The surface that this nanobody covers on its target, a cyclase, is largely nonpolar. It is made of a short stretch of helix and several loops rich in proline and other hydrophobic residues.

Target sequence: MSLETNKELIRRFYTEIDAGNIDALDELVDENYLDHSPAPFPGLEASGREGLKQEFRLFWEATPGTHRIEDQVAEGDKVVTRLLCSGTHTGDLPGIPATGNRMEMTATVIHRIENGRIAEKWSDKDVLAMLQQLGVIPAATR

Starting nanobody sequence: QVQLQESGGGLVQAGGSLRLSCAASGNILDFFLIGWYRQAPGKEREFVAAILVSGMLLYADSVKGRFTISRDNAKNTVYLQMNSLKPEDTAVYYCASAFPEYWGQGTQVTVSS

Modelled complex:
């Protein structure tokens, strides 16, 4: 519908996730939600609304943090959001036991909106920087 | 205990290609990632490329577009195809895994100008 309404939907999406209110996604995300850029961790499904809810429950427990919106643009049925994601790795991620390290990761995310709900996602994330901050990939030192 | 063994290093002229192999004594899908690091004389060891268990590929900026990492799960082997080699690519190349962490012994790559 309006571009501002679409941007507000995405702003609310990140607000609810950062508050740990994952069940709010029942109103915000289409049941057949499709993520073209799933997380790099084994055993996570990136499809459907229920898959997305499972993913964010894991991240809420393993890496509590925030999604800071740095910029948003919208055109047609799409919203592009530039994010600074941050968290502290206090719980286990699949394949990576808790490290206690703080991490920050930049992301650019495109969401497609349909019938007032998030229907699709494409993202580019700085996964290498994240893994270096977690100590999974050593930074160039020594 | 898993062993990682590199092979395929050698001397090559600038602009040439080499393919490195890393053979694992165990299942490479049991690691969160496996990849390549390099260390030139007098320099710190640096990340080159990795393949995650999910299949995601990661590359250092200095090698993007020239190097390609891949794996053959049936052979428990990870490969690094190095094209358009430059003298600054000269280093000992190490295969390494994470979670759990193992390191190979290294293979020398020398690129002559």
């Amino acid at each position: 519908m309006s571009l501002e309404t679409n941007k507000e939907l995405i702003r609310r999406f990140y607000t609810e996730i950062d508050a740990g209110n994952i069940d709010a996604l029942d109103e915000l995300v289409d049941e057949n939600y499709l993520d073209h850029s799933p997380a790099p961790f084994p055993g996570l499904e990136a499809s459907g609304r229920e898959g997305l809810k499972q993913e964010f429950r894991l991240f809420w427990e393993a890496t509590p943090g925030t999604h800071r919106i740095e910029d948003q643009v919208a055109e047609g049925d799409k919203v592009v959001t530039r994010l600074l994601c941050s968290g502290t790795h206090t719980g286990d991620l699949p394949g990576i036991p808790a490290t206690g390290n703080r991490m920050e990761m930049t992301a650019t995310v495109i969401h497609r909106i349909e019938n007032g709900r998030i229907a699709e996602k494409w993202s580019d994330k700085d996964v290498l920087a994240m893994l270096q901050q977690l100590g999974v990939i050593p930074a160039a030192t020594r | 205990q898993v062993q990682l063994q590199e092979s395929g290093g050698g001397l090559v002229q600038a602009g040439g290609s080499l393919r490195l192999s890393c053979a694992a004594s165990g299942n490479i899908l049991d690691f969160f990632l496996i990849g390549w690091y390099r260390q030139a004389p007098g320099k710190e060891r640096e990340f080159v490329a990795a393949i995650l268990v999910s299949g995601m590929l990661l590359y250092a900026d200095s090698v993007k577009g020239r190097f390609t990492i891949s794996r053959d799960n049936a052979k428990n082997t990870v490969y690094l195809q190095m094209n358009s080699l430059k003298p600054e690519d000269t280093a000992v190349y190490y295969c390494a895994s994470a979670f759990p962490e193992y390191w190979g012994q290294g293979t020398q790559v020398t690129v002559s100008s």

Residues are numbered sequentially along each chain, not by an antibody numbering scheme. Every structure and binding effect described here is a computed prediction, and nothing has been measured.

On the target, the helix supplies Val127, Leu128 and Leu131. One loop runs from Pro38 to Pro42, another includes Gly95, Ile96 and Pro97, and the tail of the chain carries Val136, Ile137 and Pro138. The nanobody meets them with its three binding loops (CDR1, CDR2 and CDR3) and part of its framework. Each variant below makes one swap in the parent sequence, meaning the best design so far, and is compared with it.

Problem: What happens when Leu58Gly removes a side chain from the binder's CDR2?

Solution: Predicted affinity falls sharply. In the parent sequence, Leu58 rests against Val127 on the target's helix. With glycine there, the model cannot place the binder with any certainty, so no new contacts can be described. Glycine offers no side chain to cover the valine and also makes the backbone more flexible, and either effect could account for the loss. Leu58 stays.

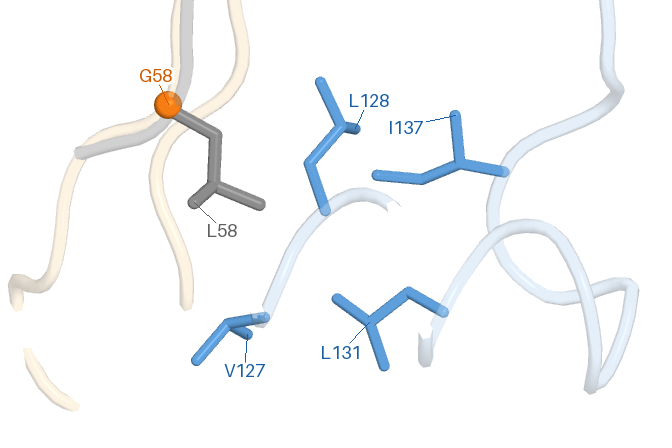
Leu58Gly, laid onto the parent's pose near target Val127, Leu128, Leu131 and Ile137, with the old side chain in gray, the new residue in orange and target residues in blue. Only one of the repeated predictions is pictured each time, with dashes for its possible hydrogen bonds; the description keeps to bonds found in a majority of the models.

Problem: In CDR1, how does Leu33Met, which trades a branched hydrophobic side chain for an unbranched one, affect binding?

Solution: The swap is computed to be unfavorable. Leu33 touches both Val136 and Ile137 in the target's tail, whereas methionine reaches only Ile137. The two side chains are similar in size and both are nonpolar, so the difference probably lies in shape: leucine's forked end can meet neighboring residues that the slimmer methionine does not span. The parent sequence keeps its leucine.

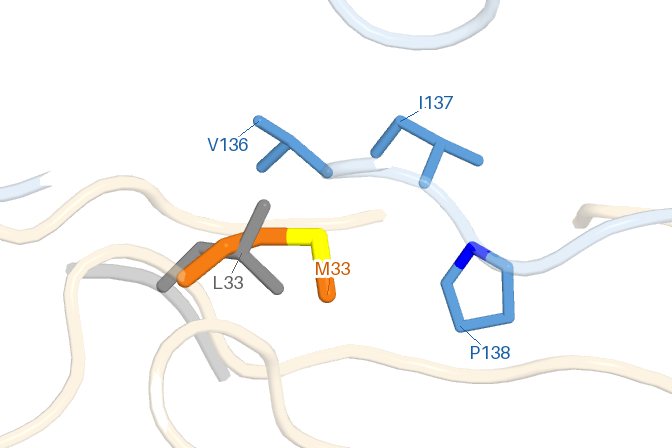
Leu33Met beside target Val136, Ile137 and Pro138.

Problem: What follows from Phe99Leu, which puts a smaller aliphatic side chain in place of an aromatic ring in CDR3?

Solution: Predicted affinity rises. Phe99 lies against the target's Ile96, Pro97 and Val136, and leucine keeps Ile96 and Val136 while giving up Pro97. A lost contact does not explain a gain, though leucine may simply sit more comfortably than a rigid ring between these branched side chains. Phe99Leu is carried forward into the parent sequence.

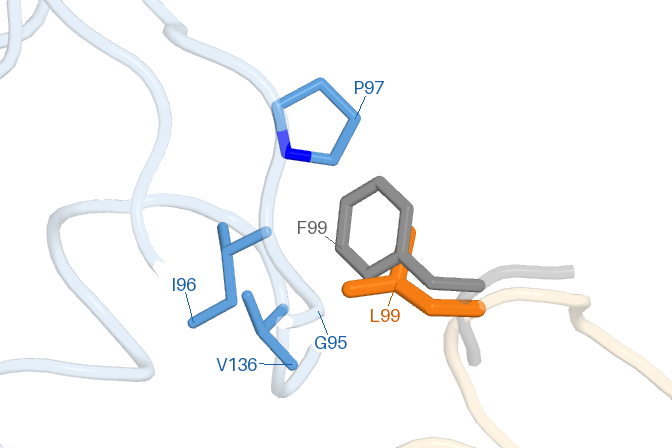
Phe99Leu among target Gly95, Ile96, Pro97 and Val136.

Problem: How does the binder respond to Leu33Thr, which brings a short, polar side chain into CDR1?

Solution: By the model, this variant is far less likely to bind. Where leucine meets the target's Val136 and Ile137, threonine only grazes Val136. The effect also spreads: binder Phe32 loses target Gly95, binder Val53 loses target Pro42, and binder Ser54 no longer forms its hydrogen bond to the backbone of target Pro40. Threonine seems too short and too polar to fill leucine's place, and the wider losses suggest that the whole binder shifts. The swap is dropped.

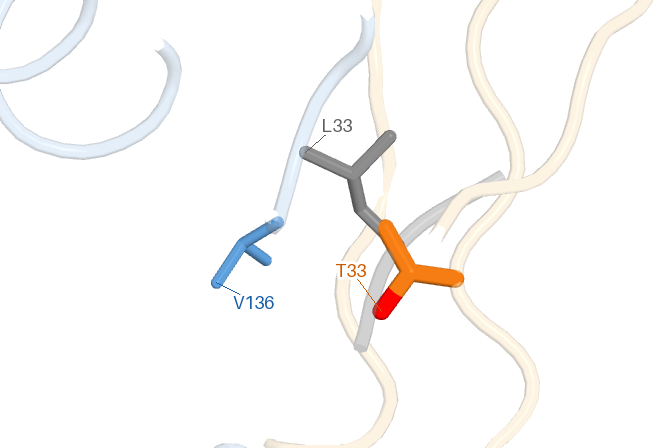
Leu33Thr near target Val136, with the parent binder laid onto the variant's pose.

Problem: What is the effect of Phe32Ala, which trims a CDR1 ring down to a methyl group?

Solution: The swap is predicted to be strongly deleterious. Phe32 sits where several parts of the target converge, touching Phe41 and Pro42 of one loop, Gly95 and Ile96 of another, Leu131 of the helix and Val136 of the tail. With alanine, the model finds no reliable binding arrangement. A methyl group cannot bridge those segments, which suggests that the ring anchors the interface. Phe32 is retained.

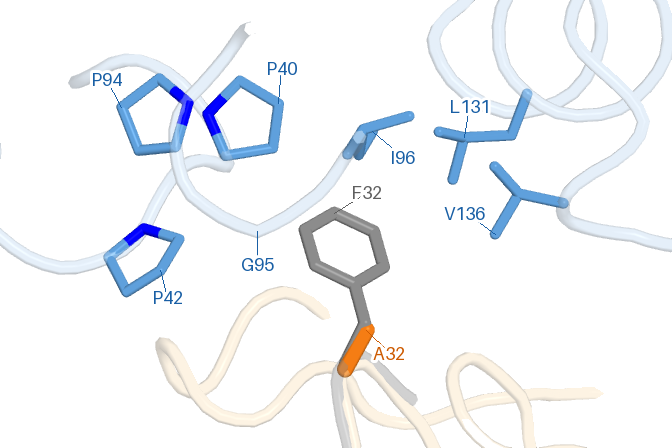
Phe32Ala, laid onto the parent's pose among target Pro40, Pro42, Pro94, Gly95, Ile96, Leu131 and Val136.

Problem: Does Ser54Gly, which takes a small hydroxyl-bearing side chain out of CDR2, alter predicted binding?

Solution: Predicted affinity is lower. Ser54 leans on the target's Pro40 and forms a hydrogen bond to its backbone, while glycine makes no consistent contact with the target. Even a nonpolar loop exposes polar backbone groups, and serine is small enough to approach one closely. Losing that bond, perhaps along with some loop rigidity, is the likely cost. Serine remains in place.

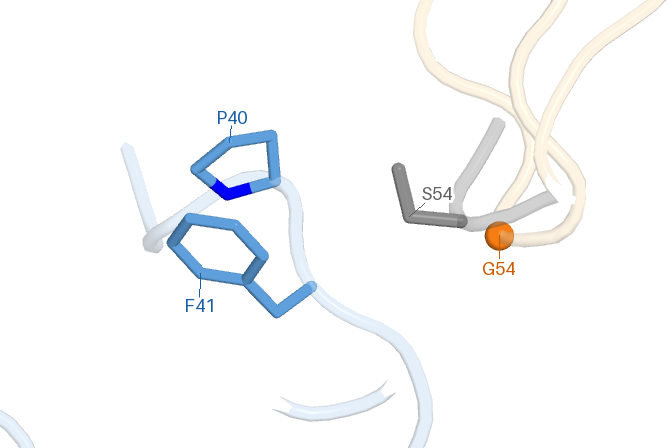
Ser54Gly next to target Pro40 and Phe41.

Problem: What does Leu33Tyr do by introducing a large aromatic side chain into CDR1?

Solution: Predicted affinity falls a long way. Tyrosine keeps leucine's contacts with the target's Val136 and Ile137 and adds Pro138, and elsewhere binder Leu58 picks up target Leu128. These contacts do not explain the result. The ring may crowd the site, or its hydroxyl may be left without a partner. Taken with methionine and threonine, it suggests that position 33 needs leucine's particular size and shape, and the parent sequence is unchanged.

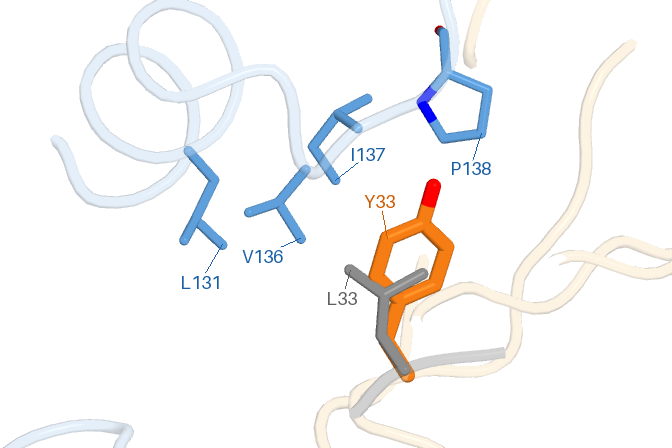
Leu33Tyr with target Leu131, Val136, Ile137 and Pro138.

Problem: How does Ala98Pro, which constrains the backbone of CDR3, compare with the parent sequence?

Solution: It is computed to be unfavorable. Alanine and proline both touch the target's Val136, and binder Leu58 again gains target Leu128, so no lost contact accounts for the drop. Proline restricts backbone angles and lacks an amide hydrogen, which might disturb the shape of this short loop. Ala98 is kept.

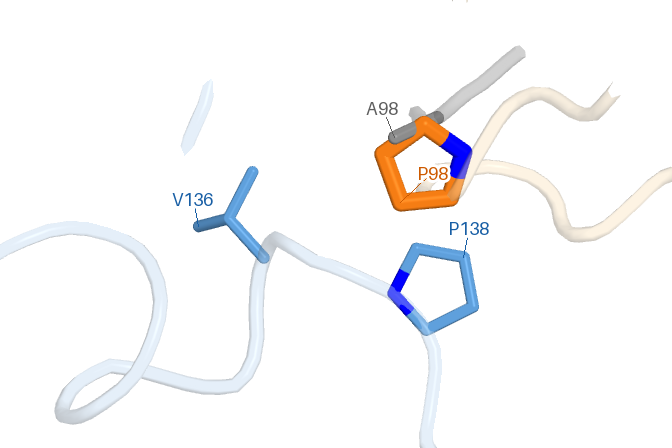
Ala98Pro near target Val136 and Pro138.

Problem: What comes of Tyr59Arg, which places a positive charge at the end of CDR2?

Solution: The swap is predicted to be neutral. Tyrosine only brushes the target's Leu128, and arginine does the same. The position appears to lie at the margin of the interface, where a charged side chain can stay in water at little cost. With no clear advantage, the swap is not adopted.

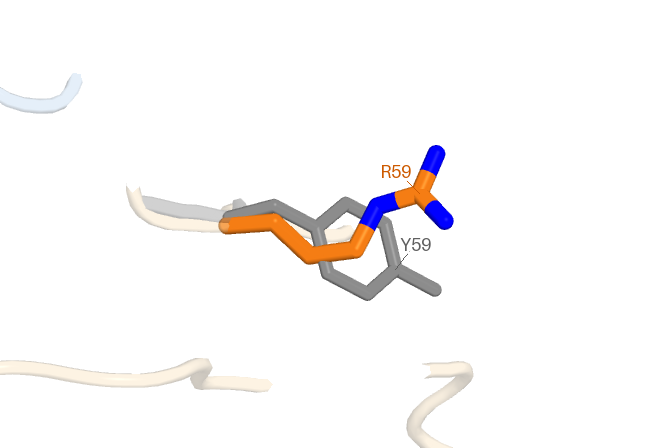
Tyr59Arg, with no target residue close enough to be drawn.

Problem: In CDR2, what results from Met56Ile, which exchanges a long, flexible side chain for a shorter, branched one?

Solution: The variant is less likely to bind, by the model. Met56 stretches between Pro40 in the target's loop and Val127 on its helix. Isoleucine holds on to Pro40 but loses Val127, and a new contact between binder Leu58 and target Leu128 does not make up for it. Isoleucine carries its bulk near the backbone and probably lacks the reach to join the two surfaces. The parent sequence stays as it is.

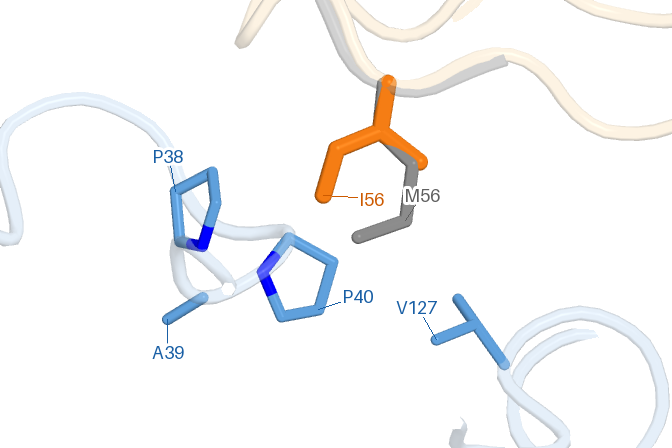
Met56Ile facing target Pro38, Ala39, Pro40 and Val127.

Problem: And what about Met56Glu, which puts a negatively charged side chain of similar length at the same position?

Solution: Predicted affinity is much lower. Glutamate retains methionine's contact with the target's Val127 but loses Pro40. Binder Phe32 also comes away from target Gly95 and Ile96, and binder Val53 from target Pro42, while binder Leu99 gains target Gly95. A carboxylate is costly to bury between proline and valine side chains, which cannot pair with it, and the binder seems to shift in response. This swap is discarded.

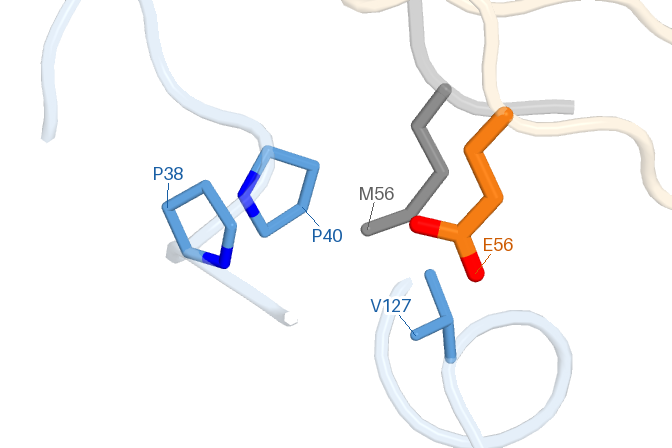
Met56Glu facing target Pro38, Pro40 and Val127.

Problem: How does Phe32His, which keeps an aromatic ring in CDR1 but makes it smaller and polar, affect the design?

Solution: The swap is computed to be highly unfavorable. Phenylalanine lies in a nonpolar hollow lined by target residues such as Phe41, Ile96, Leu131 and Val136, but with histidine the binder's position becomes too uncertain to assign contacts. A ring alone is evidently not enough, perhaps because histidine fills less space and its nitrogens favor water. Phenylalanine stays.

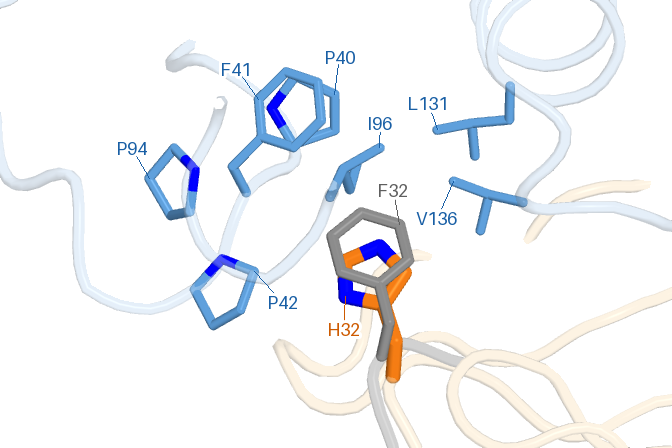
Phe32His with target Pro40, Phe41, Pro42, Pro94, Ile96, Leu131 and Val136.

Problem: What happens with Phe32Leu, which keeps that position hydrophobic but removes the ring?

Solution: Predicted affinity falls steeply. Of all the target residues that phenylalanine touches, leucine retains only Val136. Binder Tyr37 also loses target Ile137, and the hydrogen bond from binder Ser54 to target Pro40 disappears. Considered together, alanine, histidine and leucine imply that this hollow needs a side chain that is at once large, flat and nonpolar. The parent sequence keeps Phe32.

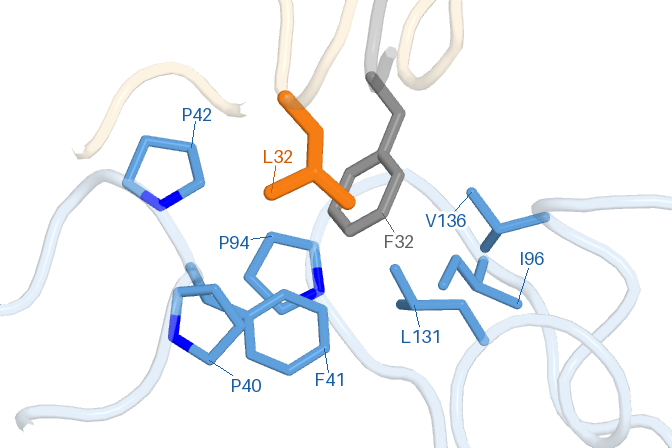
Phe32Leu with target Pro40, Phe41, Pro42, Pro94, Ile96, Leu131 and Val136.

Problem: Back in CDR3, what does Leu99Gly do by removing the side chain altogether?

Solution: It is predicted to be deleterious. Leu99 nestles against the target's Ile96 and Val136, whereas glycine makes only faint contact with Gly95. The earlier gain from phenylalanine to leucine therefore does not mean that smaller is always better. The site seems to prefer a medium hydrophobic side chain that covers this patch, and Leu99 is retained.

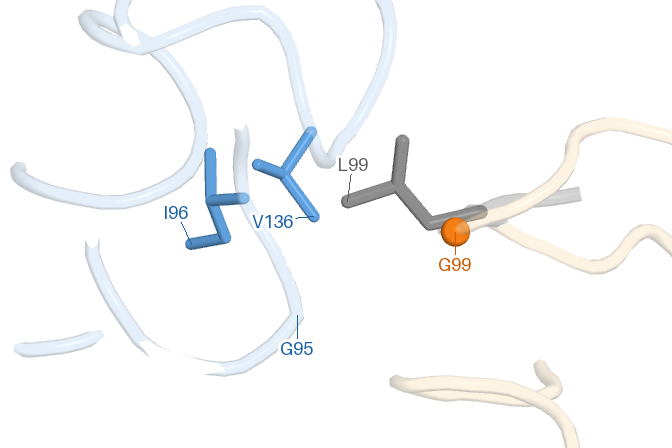
Leu99Gly near target Gly95, Ile96 and Val136.

Problem: What is the effect of Met56Phe, which replaces a flexible CDR2 side chain with an aromatic ring?

Solution: The swap is predicted to be beneficial. Phenylalanine preserves methionine's contacts with the target's Pro40 and Val127 and extends to Pro38 and Ala39. Binder Leu58 gains target Leu128 too, but that also happens in several variants with lower predicted affinity. The likelier cause is the ring itself: aromatic faces pair well with prolines, and this one links loop and helix as neither isoleucine nor glutamate does. Met56Phe is carried forward.

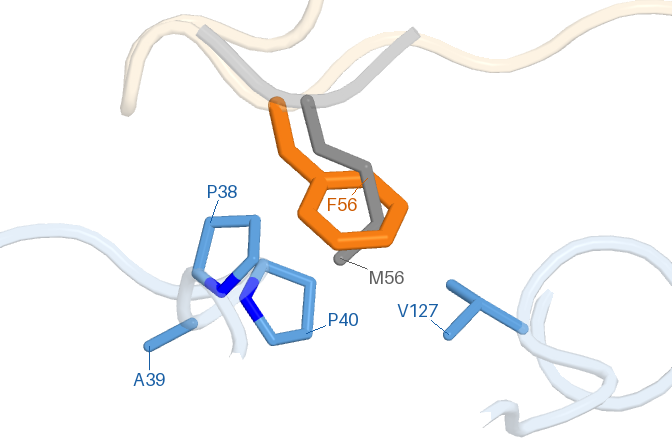
Met56Phe against target Pro38, Ala39, Pro40 and Val127.

The best design overall combines Phe99Leu and Met56Phe. Its predicted affinity is much higher than that of the starting nanobody, and its interface is modelled with confidence.

Final nanobody sequence: QVQLQESGGGLVQAGGSLRLSCAASGNILDFFLIGWYRQAPGKEREFVAAILVSGFLLYADSVKGRFTISRDNAKNTVYLQMNSLKPEDTAVYYCASALPEYWGQGTQVTVSS

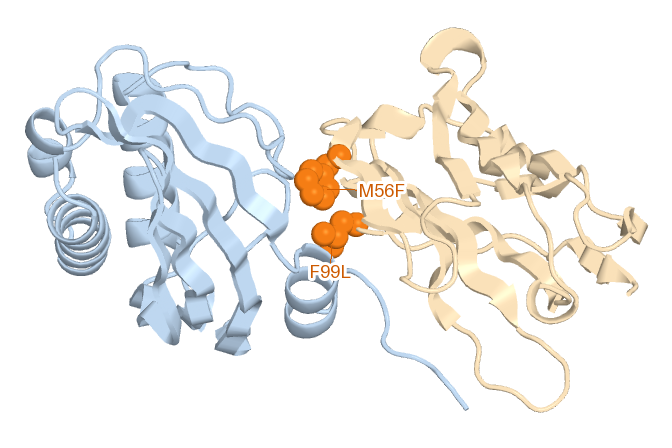
The whole final complex, with the target in pale blue, the binder in pale orange and the side chains introduced by Met56Phe and Phe99Leu as orange spheres.

For this target, the predictions favor nonpolar side chains closely matched in shape to each site. Binder position 32 calls for phenylalanine in the hollow formed by the target's Phe41, Gly95, Ile96, Leu131 and Val136. Position 33 does best with leucine beside the target's tail, and position 58 needs its hydrophobic side chain against the helix. An aromatic ring is preferred at position 56, spanning the target's Pro38 to Pro40 and Val127, while leucine suits position 99 against Ile96 and Val136. Binder Ser54 adds a useful hydrogen bond to the backbone of target Pro40. The framework residues Tyr37, Glu44, Arg45 and Phe47 also meet the target, mainly along its tail, although their importance is untested.

The predictions argue against glycine at binder positions 54, 58 and 99, proline at 98, a negative charge or a short branched side chain at 56, smaller or more polar residues at 32, and slimmer, shorter or bulkier ones at 33. A positive charge is tolerated at position 59, on the rim. Within the interface, they favor a good fit over simply touching more of the target.